Researcher: The target is the addiction module toxin RelE from Bacteroidales: MKATSKKDNDIRELYFSDEFVKFYDMLQDKVKAKFEHTMDVIRTEYVLSTKFVKHLENTDLYEMRVSVSTNEYRTILFAVDDDNIILSKKILLLNGFLKKSTKDYNKQIKIAERILKDFEL

The starting minibinder is: MSLFEEAREILKETIKKIVNGEDFEEPKERYSKVKSRLSKKDKLRLIGIAMILLMEFEEEKKRQ

A model of the two together, with the target as the first chain:
Amino acid sequence: MKATSKKDNDIRELYFSDEFVKFYDMLQDKVKAKFEHTMDVIRTEYVLSTKFVKHLENTDLYEMRVSVSTNEYRTILFAVDDDNIILSKKILLLNGFLKKSTKDYNKQIKIAERILKDFEL
Amino acid sequence: MSLFEEAREILKETIKKIVNGEDFEEPKERYSKVKSRLSKKDKLRLIGIAMILLMEFEEEKKRQ
Repeated sequence: MKATSKKDNDIRELYFSDEFVKFYDMLQDKVKAKFEHTMDVIRTEYVLSTKFVKHLENTDLYEMRVSVSTNEYRTILFAVDDDNIILSKKILLLNGFLKKSTKDYNKQIKIAERILKDFEL
Repeated sequence: MSLFEEAREILKETIKKIVNGEDFEEPKERYSKVKSRLSKKDKLRLIGIAMILLMEFEEEKKRQ
């Protein structure tokens, strides 16, 4: 797990789970570049449009959204400091995946919840 | 200090002992008692805080 932010004009810090790092490391370079852009938006911009970040209904989680060609990637986020991600200084990236179906998507939300629960004392 | 803040401080104590390979049973018990009185949302936030503390203490340990 890593804190990855570097900071002088950042307003949010991103922290990566091991699951996210494994997913990220498998991405092609052009996809990684798009992820880095979106993560920089999250680190630096006060307003986060739904193009980049959206709340997941009926959960305490958010998703980061990255589109490359026809592929839609998602990363499940947890806002540590505030229920409203705009106000949170620290954000966890829990798991990333290529969205394939609604059923697979719901499975990925459950995986993110398990990643959090594994740190429960 | 609020109940949440109390839980956060005990959690920090507990995680630090875990990272250092020390016996953490006593602070973990105190943490569990305070945590049991918190809302579901506060409990979830404490889990996120534990992940961050673990990352920070592991990084500090590497620096020696």

Modeller: Every structure and outcome here comes from prediction, not measurement.

Researcher: Is I15V+M51Q in the binder tolerated without loss of affinity?

Modeller: No, predicted affinity falls sharply. On binder helix 3, M51 rests against target L92, L94, L116 and F119, while glutamine reaches only target M1 and F119. On helix 1, V15 almost loses target L121. Poorer hydrophobic packing is a likely cause, though the changes are not separated.

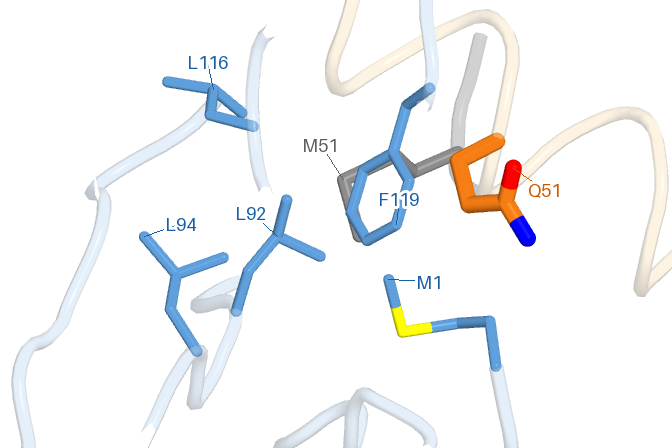
Binder change M51Q, with the old side chain gray, the new one orange, and target M1, L92, L94, L116 and F119 blue. Each close-up shows one of several predicted models, with close polar atoms joined by dashes; the text counts only contacts that most of the models share.

Researcher: Should M55E be avoided?

Modeller: Yes, predicted binding drops. This helix 3 position trades target M1 and Y15 for K2 and A3. A charged glutamate probably covers the tyrosine ring less well than methionine.

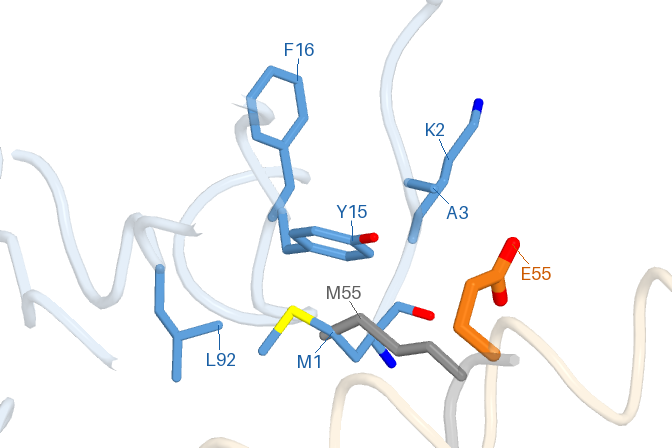
M55E beside target M1, K2, A3 and Y15.

Researcher: Tell me plainly whether L44F helps or harms binding.

Modeller: It harms predicted binding. L44, on binder helix 3, lies against target D60 and F78. Phenylalanine keeps F78 but exchanges D60 for target E113 and L116, suggesting that the ring is too bulky to sit where leucine does.

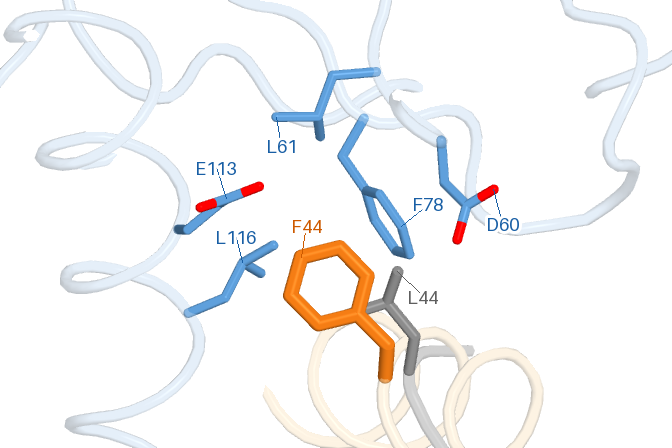
L44F with target D60, F78, E113 and L116.

Researcher: Assess whether M51F damages binding.

Modeller: It doesn't; predicted binding improves, and this becomes the working design. The ring keeps target L92 and F119, leaves L94 and L116, and adds M1, F16 and S17. A broad, rigid side chain seems to fill this partly aromatic pocket better.

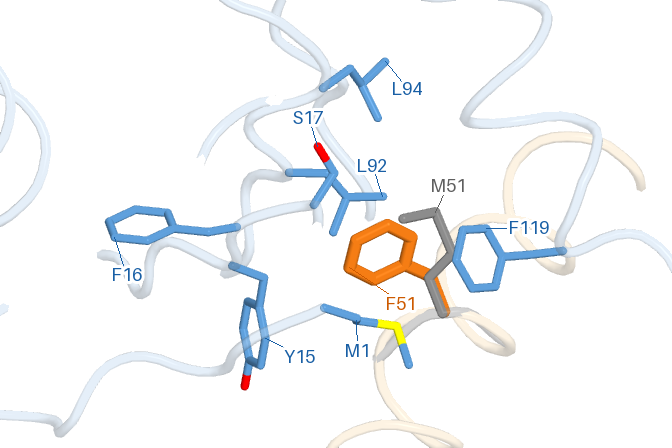
M51F among target M1, F16, S17, L92 and F119.

Researcher: Does I47M+F51Q retain, exceed or fall short of the working design's binding?

Modeller: It falls far short in the predictions. Binder Q51 hydrogen bonds to the backbone of target I115 and L116 but leaves F16, S17 and L92. On helix 3, binder M47 swaps target F119 for K117. The new bonds may not repay the lost packing, though either change could contribute.

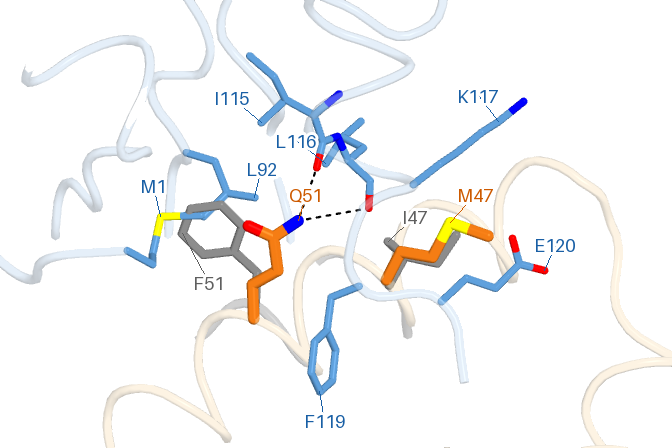
I47M+F51Q near target L92, I115, L116, K117 and F119.

Researcher: Is L11F+F51Y bad news for binding?

Modeller: Yes, the prediction is very bad news. Beforehand, L11 on binder helix 1 touches target L121, and binder F51 fills its pocket. This candidate cannot be placed reliably on the target, so there are no trustworthy new contacts to explain the loss.

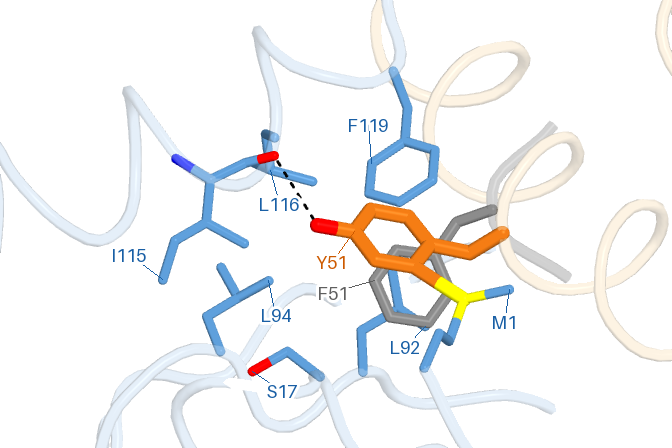
F51Y with target M1, S17, L92 and F119.

Researcher: Is F51M+I52M tolerated without loss of affinity?

Modeller: No, much of the predicted affinity is lost. Restoring methionine at 51 gives up target M1 and F16, and its helix 3 neighbour M52 loses target V80 and L92. The pair undoes the earlier gain and appears to loosen the adjoining packing.

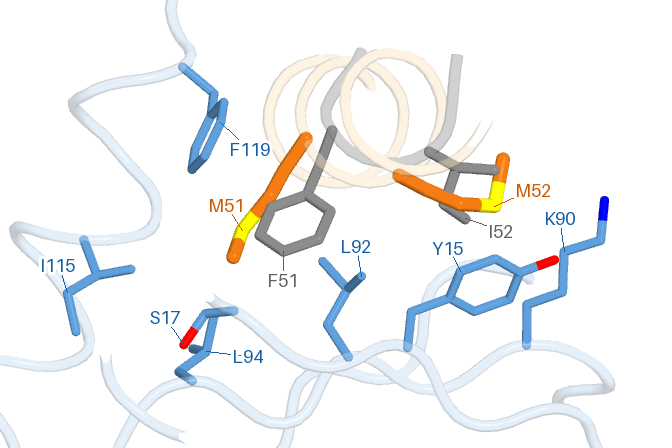
F51M+I52M beside target Y15, K90, L92 and F119.

Researcher: Should I47M+L54A be avoided?

Modeller: No, it boosts predicted binding, and both changes join the working design. Binder M47 keeps target L116 and E120 but leaves F119. Further along helix 3, A54 loses target M1 and only grazes F119, while binder I15 regains target L121. Less crowding around target F119 might help, but neither change can be credited alone.

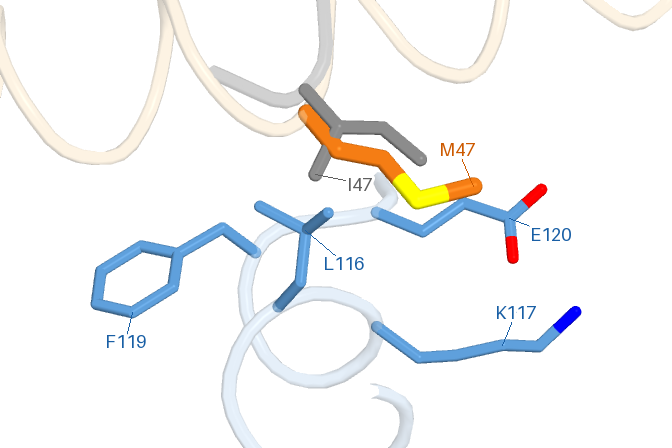
I47M against target L116, K117, F119 and E120.

Researcher: Tell me plainly whether M47F helps or harms.

Modeller: It harms predicted binding greatly. The ring adds target K117 and F119 to L116 and E120, but elsewhere binder K35 loses its hydrogen bond to the backbone of target L121, binder L44 loses target D60, and binder I52 loses target L92. The rigid bulk may shift the whole binder.

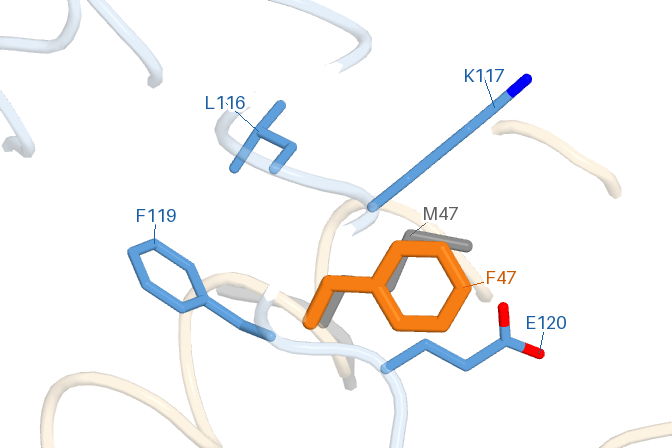
M47F with target L116, K117, F119 and E120.

Researcher: Assess whether I52M alone damages binding.

Modeller: It does; modelled binding suffers badly. Both side chains touch target Y15, V80, K90 and L92, so the contacts don't explain it. Perhaps branched isoleucine fits these strands more snugly than flexible methionine.

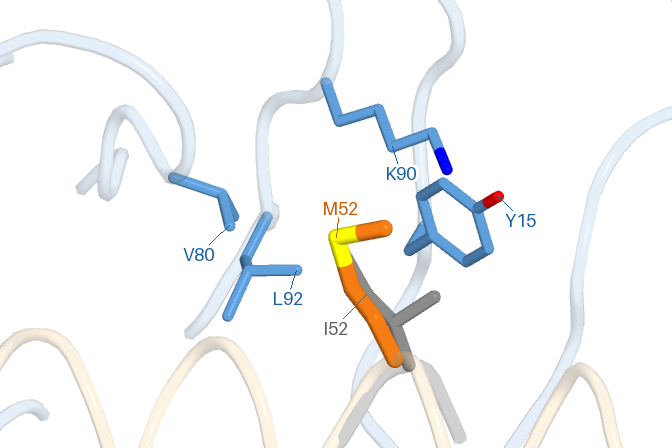
I52M among target Y15, V80, K90 and L92.

Researcher: Determine whether Y31F+F51Y retains, exceeds or falls short of the working design's binding.

Modeller: It is predicted to fall far short. Position 31, on binder helix 2, still touches target L121. Binder Y51 loses target F16, gains I115 and hydrogen bonds to the backbone of D18, while binder I52 loses target L92. The hydroxyl may pull the ring out of place, though Y31F could share the blame.

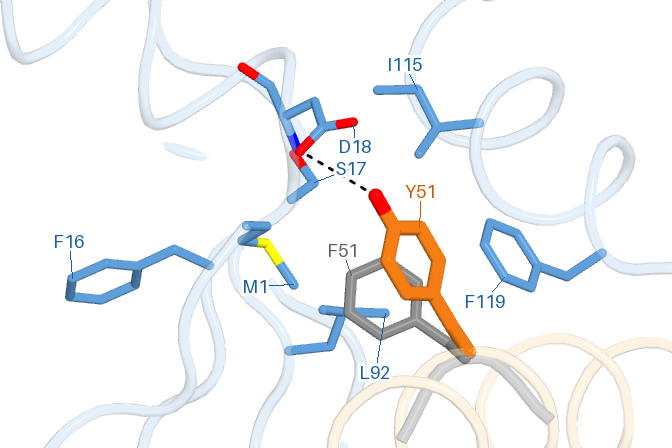
F51Y near target F16, D18, L92, I115 and F119.

Researcher: Is R45M+I52M bad news for binding?

Modeller: Yes, predicted binding is far weaker. R45, on binder helix 3, gives up its salt bridge to target D83, leaving an uncharged methionine against acidic D81 and D82. Binder M52 loses target V80 and L92. Since I52M is very costly alone, the salt bridge's worth remains unclear.

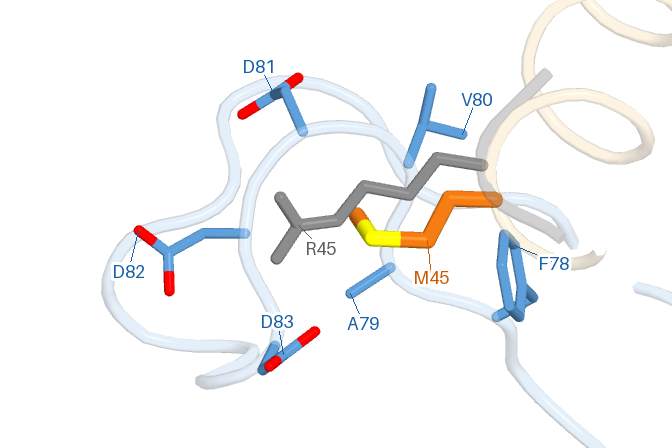
R45M beside target D81, D82 and D83.

Researcher: Is M55I+E56H tolerated without loss of affinity?

Modeller: Yes, and predicted affinity even improves, so both enter the working design. Binder I55 adds target M1 and K2 to Y15. Next along helix 3, H56 settles against target Y15, which glutamate was only brushing, and binder F51 now reaches it too. Together they seem to enclose that tyrosine better.

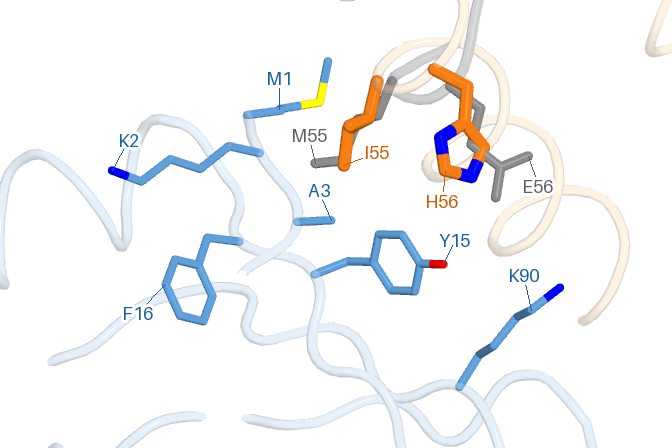
M55I+E56H with target M1, K2, Y15 and K90.

Researcher: Should L44H+I55T be avoided?

Modeller: Not necessarily; it's neutral in the predictions and is not carried forward. Binder H44 keeps target F78, loses L116 and hydrogen bonds to D60. Binder T55 keeps isoleucine's partners and adds target A3, while binder H56 gains a hydrogen bond to target Y15. Polar bonds may offset reduced hydrophobic contact.

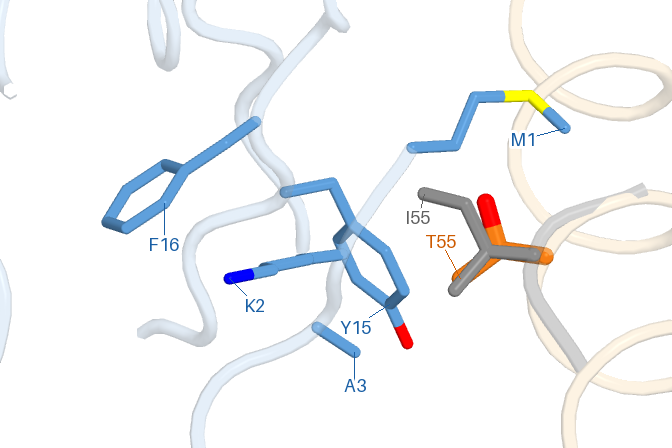
I55T beside target M1, K2, A3 and Y15.

Researcher: Tell me plainly whether F51K helps or harms.

Modeller: It severely harms predicted binding. Lysine forms a salt bridge with target D118 and a hydrogen bond to the backbone of I115, but abandons M1, Y15, F16, S17 and F119. Those bonds probably cannot pay for losing the ring and burying a charge.

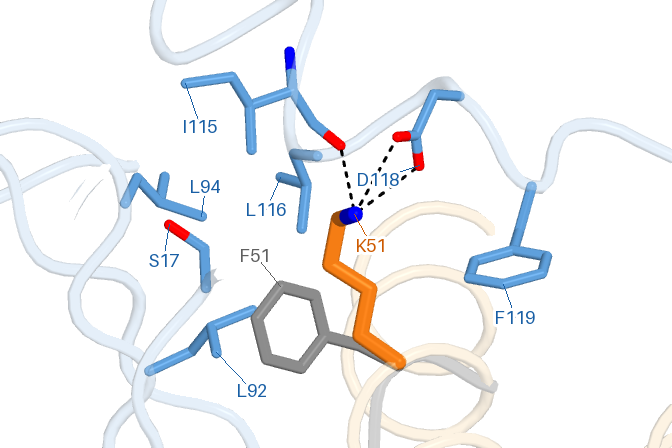
F51K among target L92, I115, L116, D118 and F119.

Researcher: Assess whether F51L damages binding.

Modeller: It does; computed binding suffers heavily. Leucine retains target M1, L92 and F119 but misses Y15, F16 and S17. Being hydrophobic is apparently not enough without the ring's reach and flat face.

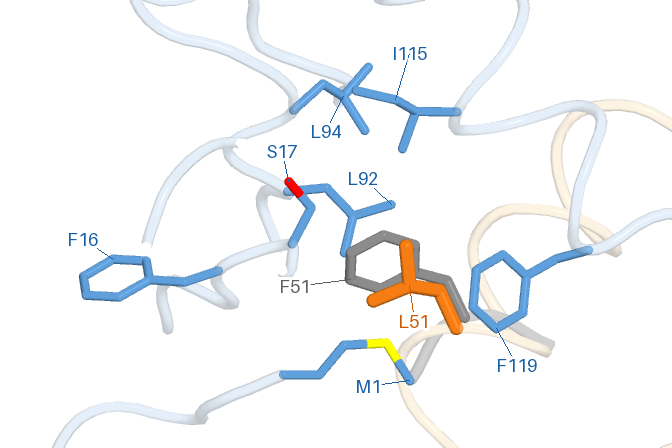
F51L with target M1, F16, S17, L92 and F119.

Researcher: Does I55A retain, exceed or fall short of the working design's binding?

Modeller: It retains about the same predicted binding, and the working design keeps I55. Alanine loses target K2 and only skims M1 and Y15, which suggests that close packing here is dispensable in this design.

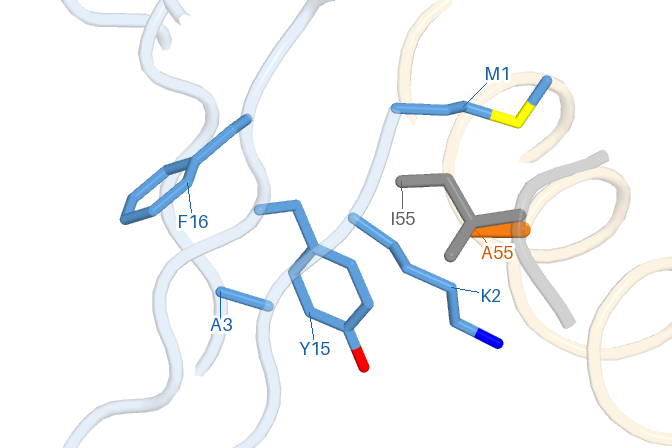
I55A near target M1, K2 and Y15.

Researcher: Is L44V+F51V bad news for binding?

Modeller: Yes, a large loss is predicted. Binder V44 keeps target D60 and F78 but loses L116, and binder V51 misses target Y15, F16 and S17. Both seem too short, and the pattern at 51 echoes F51L, though their shares are unknown.

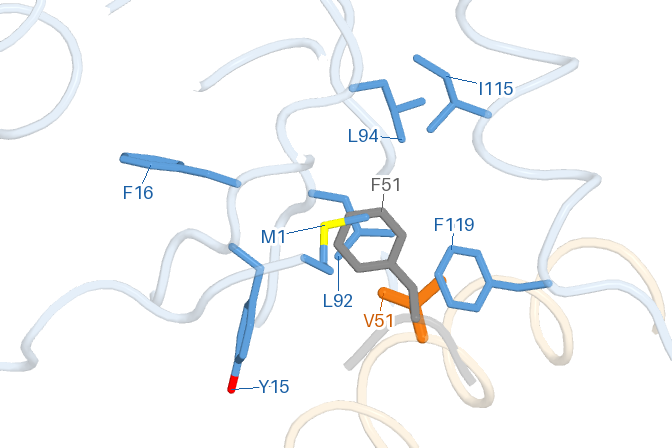
F51V among target M1, Y15, F16, L92 and F119.

Researcher: Is S32I tolerated without loss of affinity?

Modeller: Yes, with predicted affinity essentially unchanged, and it is not adopted. Either residue at this helix 2 position hardly reaches target L121, so the added hydrophobic bulk probably has little to engage.

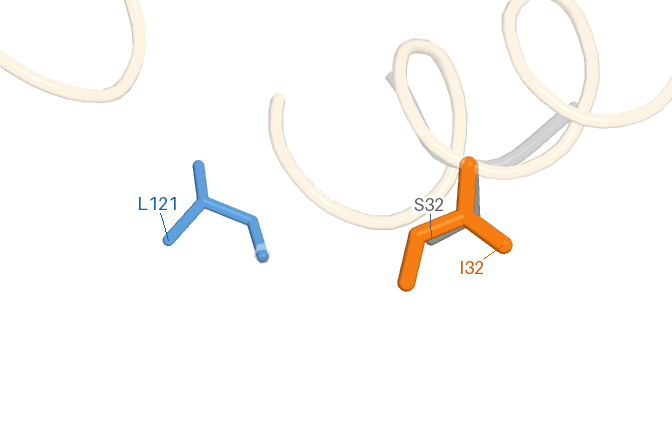
S32I near target L121.

Researcher: Which design is best overall?

Modeller: The one carrying I47M+M51F+L54A+M55I+E56H, which has a confidently modelled interface and is predicted to bind far better than the start: MSLFEEAREILKETIKKIVNGEDFEEPKERYSKVKSRLSKKDKLRLMGIAFILAIHFEEEKKRQ

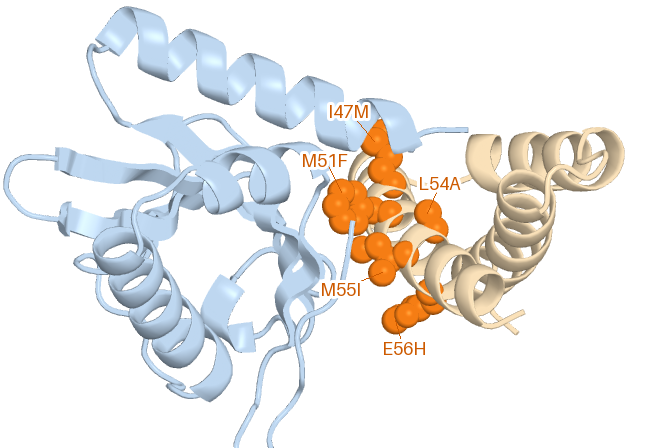
The final complex, with the target pale blue, the binder pale orange and side chains that differ from the start as orange spheres.

Researcher: What does this target want from a binder?

Modeller: The predictions favor a closely fitted hydrophobic face on helix 3. They most clearly want phenylalanine at binder 51, among target M1, Y15, F16, S17, L92 and F119, and isoleucine at 52, against target Y15, V80, K90 and L92. Flexible M47 paired with small A54 suits the target helix around L116 and F119, and binder I55 paired with H56 suits target Y15, although 55 also accepts alanine.

Binder L44 covers target F78, with histidine tolerated there alongside I55T. At the edges, binder L11, T14, I15 and Y31 surround target L121, binder K35 pairs with target E120, and binder K41 and R45 pair with target D83, though no candidate isolates their value.

The predictions argue against phenylalanine at binder 44 or 47, methionine at 52 and glutamate at 55. At 51, lysine and leucine are each very costly, methionine trails phenylalanine, and glutamine, tyrosine and valine appear only in much poorer pairs. Even when a replacement makes new hydrogen bonds or a salt bridge, the predictions favor keeping the phenyl ring.